Substitutions in a helical minibinder against the Ans operon repressor protein

A lone tryptophan near the C-terminus of the Ans operon repressor protein from Lysinibacillus marked the site examined here, a largely helical surface of hydrophobic side chains interspersed with charged ones. Nothing was measured: the structures and all effects on binding came from a prediction model and are at best plausible estimates.

Target sequence: MDILAQRLKKVRENIKKSKPEYTQSFVAKEIGVARTTYTAYENGTKMPPIDTLSNIAKLFDVSIDYLLGRTEKQNLTPQEEDADFQAFANNPELQKFYKELPYSKEEAVQRLRDIWEILKHEN

Starting binder, 67 residues: NSGFLSPEEERRLNRRLYAELAEMEREILEHIEKMERKEKKAEVSAEYVSALRGLRLAVLYMMAQLQ

Co-folded model of the target and the binder:
């Protein structure tokens, strides 16, 4: 949460140096959320849904891996990650994870394990 | 049961789940690397490899929620 919030703010402010219109309000409008919602993402008080995170990554031209803290490099090809996200979103077994709210964190993790067991078996 | 956990119990749960997800992410990434080599040889579909990458992103997202 804190690393995502920090990177969102850092990237937006860096873009703003050359594109002054990149205010929190502008970004919120572009990704389809209320300004207060986007401000909460940058303050670390709310976690963006994964599809919103993908839209932010595309808008900022950075990778989801960078935003989530898995790399220190901003990554050069957010379009490749968007294709991977679309493959995830359109997979029927992964859609169960995406569309169904788990009853607990433990159930959410188990659901991901179950999907992984299915996918690794398919090949 | 998370609604009845003390802060310390919740931190222990989050650490355990994070560790499980981190191991899963490592397993998926190793499998993706193997499948990417097979994709270059046309032995697996690009769609299958993309689904694996999508699953990895979902795991990373859950890990971020637990930090």
């Amino acid at each position: 949460m804190d690393i995502l919030a920090q990177r969102l703010k850092k990237v937006r402010e860096n873009i703003k140096k050359s594109k002054p219109e990149y205010t929190q309000s502008f970004v919120a409008k572009e990704i389809g959320v209320a300004r207060t919602t986007y401000t909460a993402y940058e303050n670390g008080t709310k976690m963006p849904p994964i599809d919103t995170l993908s839209n932010i990554a595309k808008l900022f031209d950075v990778s989801i891996d960078y935003l989530l803290g898995r790399t220190e490099k901003q990554n050069l090809t957010p379009q490749e990650e968007d294709a991977d996200f679309q493959a995830f979103a359109n997979n029927p077994e992964l859609q169960k994870f995406y569309k169904e709210l788990p009853y607990s964190k433990e159930e959410a993790v188990q659901r991901l394990r179950d999907i992984w067991e299915i996918l690794k078996h398919e090949n | 049961n998370s609604g009845f956990l003390s802060p310390e119990e919740e931190r222990r749960l989050n650490r355990r789940l994070y560790a499980e997800l981190a191991e899963m992410e490592r397993e998926i990434l190793e499998h993706i690397e193997k499948m990417e080599r097979k994709e270059k040889k046309a032995e697996v579909s690009a769609e299958y490899v993309s689904a694996l990458r999508g699953l990895r992103l979902a795991v990373l997202y859950m890990m971020a929620q637990l930090q």

In the starting model, the binder's first helix met the target's tryptophan, W116, through M24, E27, I28 and H31. The second helix ran from Y48, beside target L119, to Y61 and Q65, beside target M47. Each candidate was made from the best design so far, called the parent sequence.

The first candidate combined A51K and G54A in the second helix. A51 had only brushed target A87, N91, L94 and L119, and G54 had grazed D84 and F88. The variant's predicted grip on the target was no tighter or looser than before, and the parent sequence was kept. K51 lay against target L119 and formed a salt bridge with E122, while A54 rested on F88. These added contacts brought no evident net benefit.

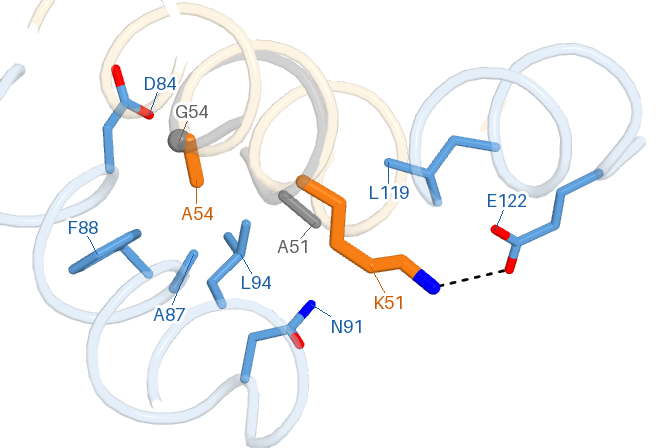
A51K and G54A near target D84, F88, L119 and E122, with old side chains in gray, new ones in orange and target residues in blue. Throughout, dashed lines are the polar contacts of just the one model drawn; the text goes by what most predictions agree on, which may be fewer bonds.

G54A was next paired with M62R, which replaced a second-helix methionine lying against target F97, A108 and L112. The prediction was that this variant might well bind as tightly as the parent sequence, and it was not adopted. A54 again met target F88, although binder A58 lost its own contact there. R62 kept only L112, and binder Y61 gained target L53, so gains and losses may have cancelled.

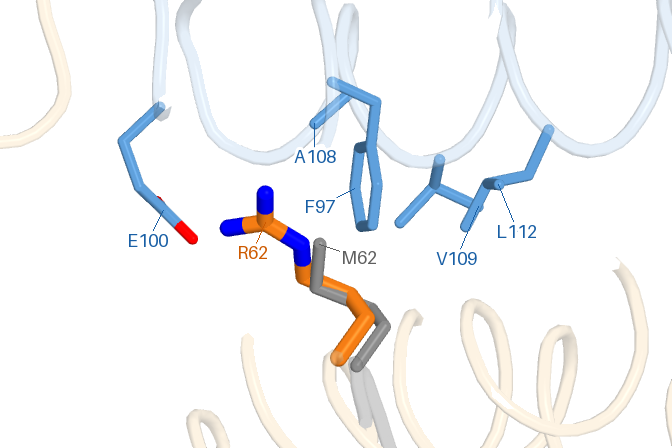
M62R with target F97, E100, A108, V109 and L112.

Another candidate carried I28F and G54K. I28, in the first helix, had rested on target W116, and G54 had lain at the edge of D84 and F88. With the parent sequence as the baseline, the pair lowered predicted affinity and was discarded. F28 still touched W116 and K54 reached F88, so the contacts did not explain the loss. Either larger side chain could have fitted poorly.

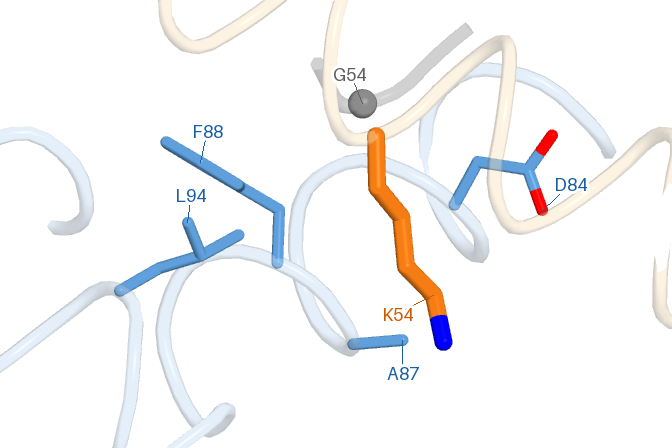
G54K with target D84, A87, F88 and L94.

L29R changed a first-helix leucine that had no consistent contact with the target. The modelled grip was about the same as before, and the leucine stayed. R29 placed a positive charge near target R70, while binder Y48 and Y61 lost contact with target N123 and P49, respectively. Any repulsion appeared tolerable in this background.

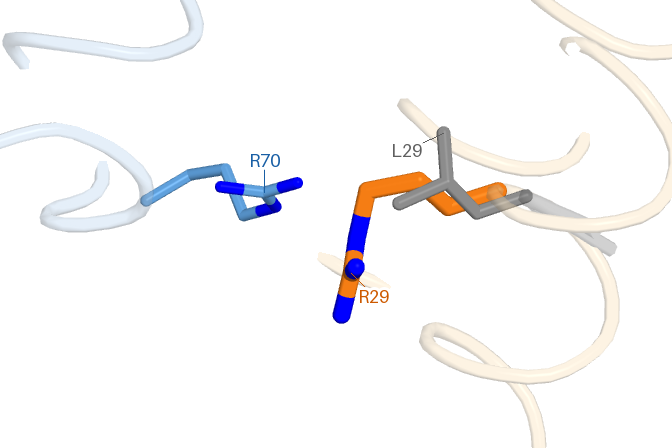
L29R with target R70.

A64V enlarged an alanine near the end of the second helix that had lightly touched target M47 and L68. Taken alone, it was expected to bind about as tightly as the parent sequence and was not retained. The valine made fuller contact with both residues, suggesting that this spot had room for more bulk but offered little reward for it.

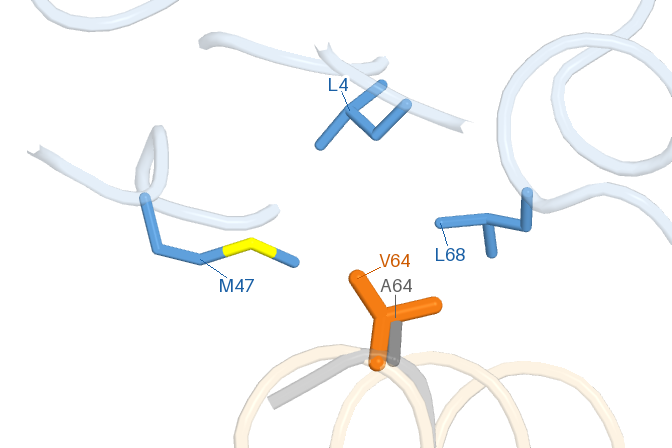
A64V with target L4, M47 and L68.

R56K altered a second-helix arginine that formed a salt bridge with target D65 while sitting near the like-charged R70. The substitution kept computed affinity at baseline, leaving the parent sequence in place. K56 preserved the bridge without the close approach to R70. Either positive side chain seemed able to serve here.

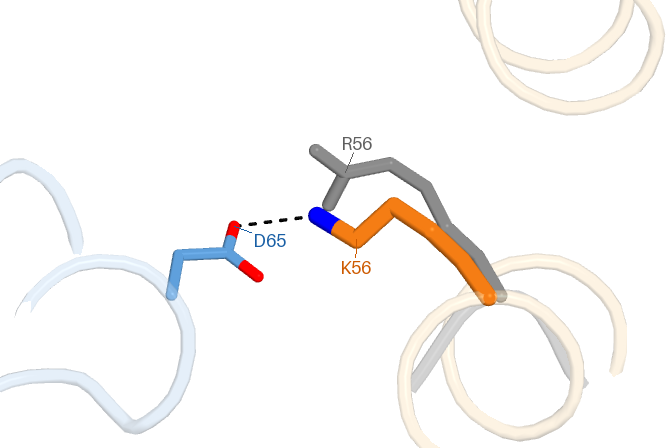
R56K with target D65.

A51R was then combined with M62R. A51 had made only glancing contacts around target A87 and L119, whereas M62 had lain against F97, A108 and L112. The predicted grip was tighter than before, and this candidate became the parent sequence. R51 touched target A87 and bridged to E122, and R62 kept L112. Binder L60 and Y61 gained target L68 and L53, respectively, although binder R53 lost its bridge to D84 and L66 left K105. The new salt bridge and hydrophobic contacts may have helped together, but neither substitution was isolated. Both M62R and a bridge to E122 had appeared earlier, alongside G54A, without benefit.

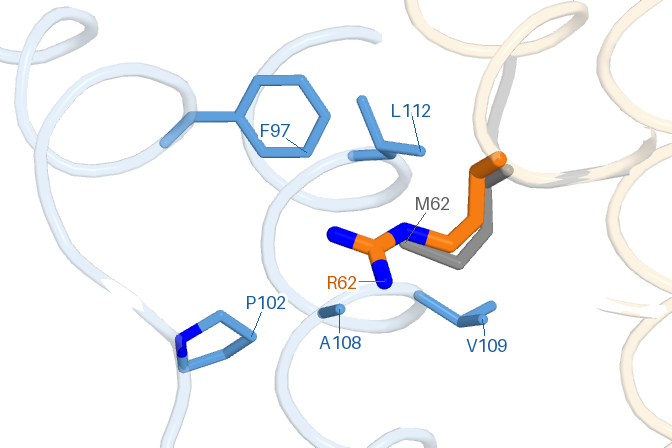
M62R with target F97, P102, A108, V109 and L112.

On this background, L13V and M63Q changed one residue in each helix. L13 had leaned on target E106, and M63 had grazed R70. According to the model, the variant might well bind less tightly than the parent sequence, and it was dropped. The shorter V13 scarcely reached E106, Q63 found no lasting partner, and binder L60 lost target L68. Reduced packing, or valine's weaker preference for helices, could have contributed, though the two substitutions were not separated.

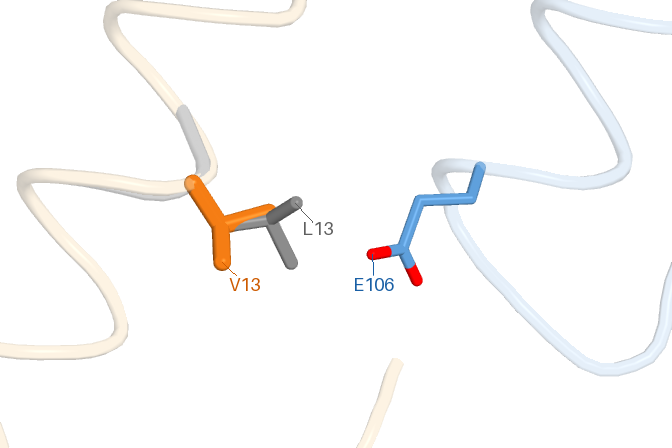
L13V with target E106.

E25L and R56Q each removed a charge. Binder E25, in the first helix, had formed a salt bridge with target R70, and R56 had formed one with D65. Relative to the parent sequence, the pair lowered predicted affinity and was not kept. L25 made no stable contact, while Q56 turned to R70 and hydrogen-bonded to it. Binder R53 also left target D84 and approached R70. The likely cost was poorer charge pairing across this patch, with the share of each substitution unknown.

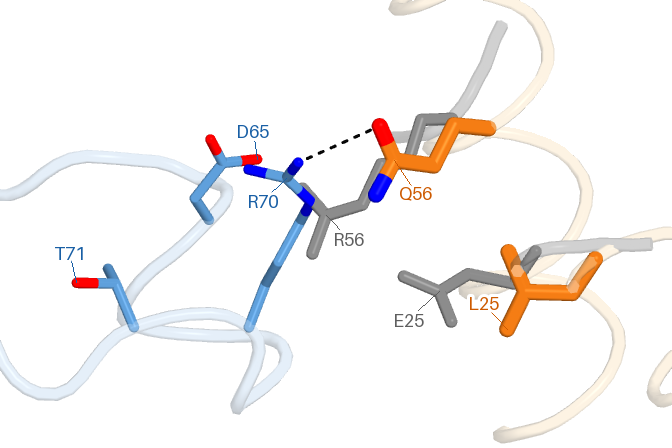
R56Q and E25L with target D65, R70 and T71.

The next candidate contained E20S and L57N. E20, in the first helix, had skimmed target V109 and R113, and L57, in the second, had lain against I64 and E81. Its computed grip was looser than before, so the parent sequence stood. S20 gained a hydrogen bond to R113, but N57 only brushed target I50, D65 and E81, and binder L60 lost L68. Exchanging a packed leucine for a polar amide was a plausible cause, although E20S could not be excluded.

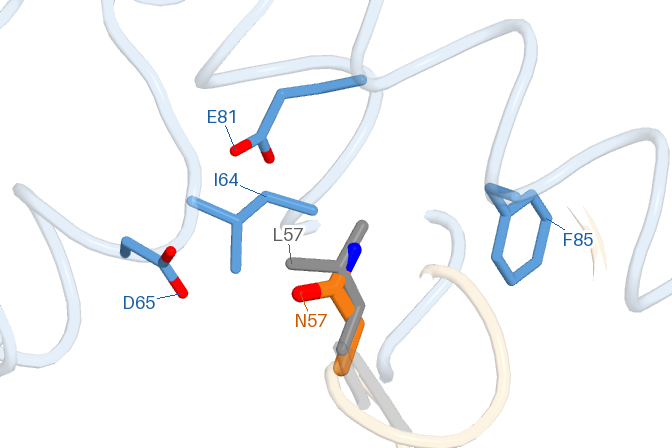
L57N with target I64, D65, E81 and F85.

A58V added two methyl groups to a second-helix alanine that sat against target F88 and Y98. Taken alone, it was predicted to bind far more tightly than the parent sequence, which it replaced. V58 nestled among target F88, L94 and F97. Binder R53 and R56 both gained salt bridges to target D84 and R51 reached L119, while a few contacts, including that of binder L55 with F88, were lost. The valine probably filled a hydrophobic pocket that alanine had left partly empty.

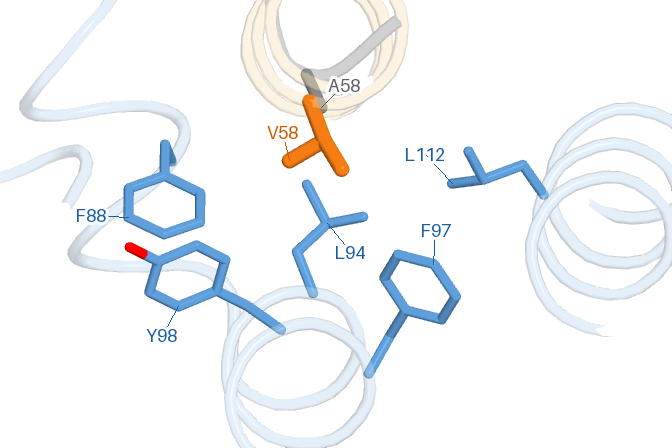
A58V with target F88, L94, F97, Y98 and L112.

L55H and A64V were then introduced together in the second helix. L55 had rested on target L94, I115 and W116, and A64 by now lay against L68. Against the new baseline, the pair lowered modelled affinity and was rejected. H55 hydrogen-bonded to the backbone of target L112 and touched I115, W116 and L119. V64 met M47 and L68 and made a backbone hydrogen bond with target M1. However, binder V58 lost F97 and L52 lost L119. Because A64V had been neutral earlier, the polar histidine was the likelier cause.

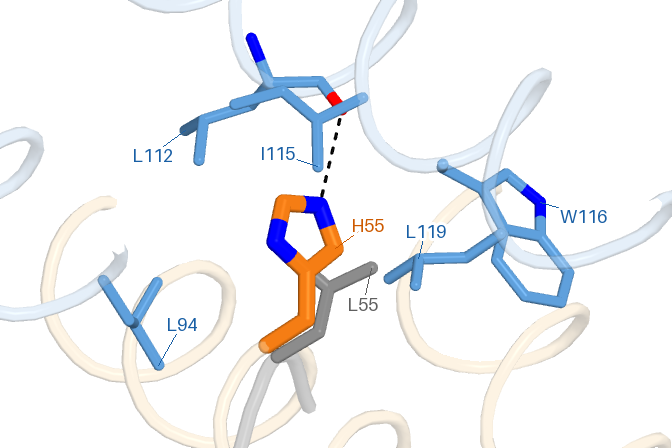
L55H with target L94, L112, I115, W116 and L119.

L55H was also made by itself, again replacing the leucine that met target L94, I115 and W116. The predicted grip was far looser than before, and the leucine was retained. H55 hydrogen-bonded to target Y98 and the L112 backbone and had many neighbours, but it no longer reached L94. Binder R51 and L52 both lost L119, and R56 lost its bridge to D84. The new hydrogen bonds apparently did not repay the cost of burying a polar ring on a hydrophobic surface.

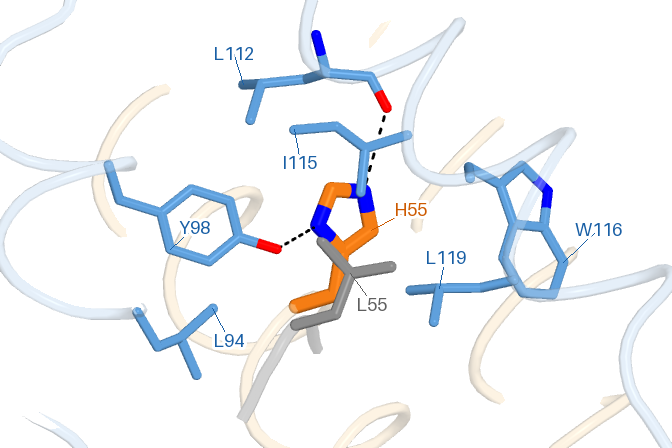
L55H with target L94, Y98, L112, I115, W116 and L119.

E27G removed a first-helix side chain that had both lain against target W116 and hydrogen-bonded to it. Taken alone, the variant was expected to bind about as tightly as the parent sequence and was not carried forward. G27 hardly reached W116, and binder R56 lost its bridge to D84. The glutamate seemed dispensable, perhaps because binder M24, I28 and H31 still covered the tryptophan.

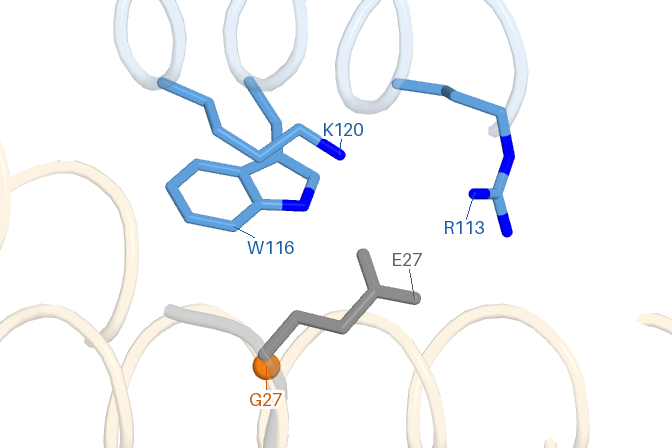
E27G with target R113, W116 and K120.

N1S changed the binder's first residue, which lay in a loop and had no regular partner on the target. It held predicted affinity at baseline, and the parent sequence was unchanged. S1 likewise made no lasting contact, consistent with a position outside the interface. Binder V58 picked up target L112 without evident effect.

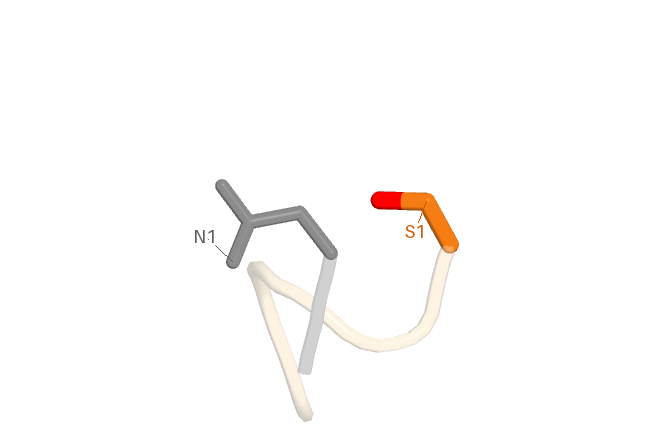
N1S, with the old binder laid onto the new pose and no target residue near enough to draw.

G3A was combined with L29R. G3, in the same loop, had no persistent target contact, while L29 now lightly touched target R70. The modelled grip was far looser than before, and the candidate was discarded. A3 stayed clear of the target, R29 again approached R70, and binder R56 moved away from R70 and lost its bridge to D84. Charge repulsion may have contributed, but L29R had been neutral in the starting design. The changed background or the loss of a flexible glycine could have mattered, and the contacts did not settle which.

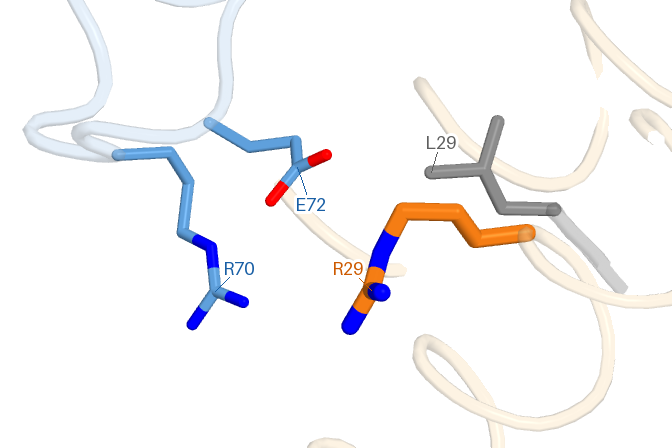
L29R with target R70 and E72.

F4N was paired with L55H. F4 was a loop residue with no stable target contact, and L55 lay against target L94, I115 and W116. The variant was predicted to bind far less tightly than the parent sequence and was not kept. N4 found no partner, while H55 again hydrogen-bonded to Y98 and the L112 backbone as binder L52 lost L119. Since L55H alone had caused a similarly large loss, the histidine was probably sufficient to explain this one.

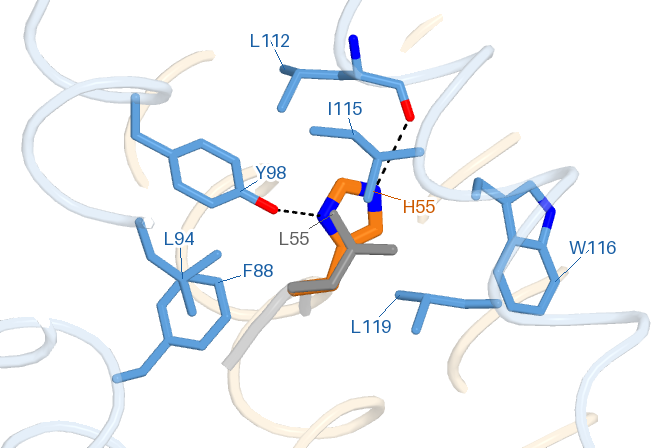
L55H with target F88, L94, Y98, L112, I115, W116 and L119.

The best design overall carried A51R, A58V and M62R. It was predicted to bind far better than the starting design, and its interface was modelled with confidence.

Final binder: NSGFLSPEEERRLNRRLYAELAEMEREILEHIEKMERKEKKAEVSAEYVSRLRGLRLVVLYRMAQLQ

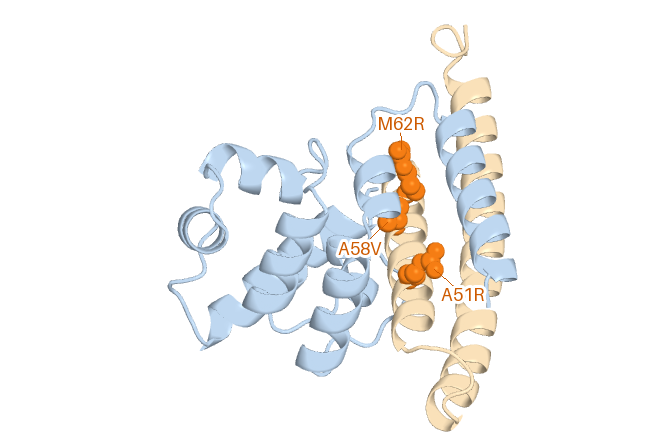
The final complex, with the target in pale blue, the binder in pale orange and the side chains that differ from the start as orange spheres.

Overall, the predictions favored a close hydrophobic fit along the binder's second helix. The clearest preferences were valine at position 58, among target F88, L94 and F97, and leucine rather than histidine at 55, against L94, I115 and W116. Paired substitutions gave weaker support for keeping L13, I28 and L57. Binder M24, Y48 and Y61 also made extensive contacts but were never varied.

Around this core, the predictions favored complementary charges: glutamate at binder position 25 for target R70, arginine or lysine at 56 for D65, and arginine at 51 for E122, in company with arginine at 62. Positions 1, 27 and 64 tolerated the single substitutions tried. They argued against trading salt bridges or packed leucines for uncharged polar groups and, less certainly, against a positive charge at 29 near target R70. Most clearly, they disfavored histidine in the hydrophobic core, even where it formed new hydrogen bonds.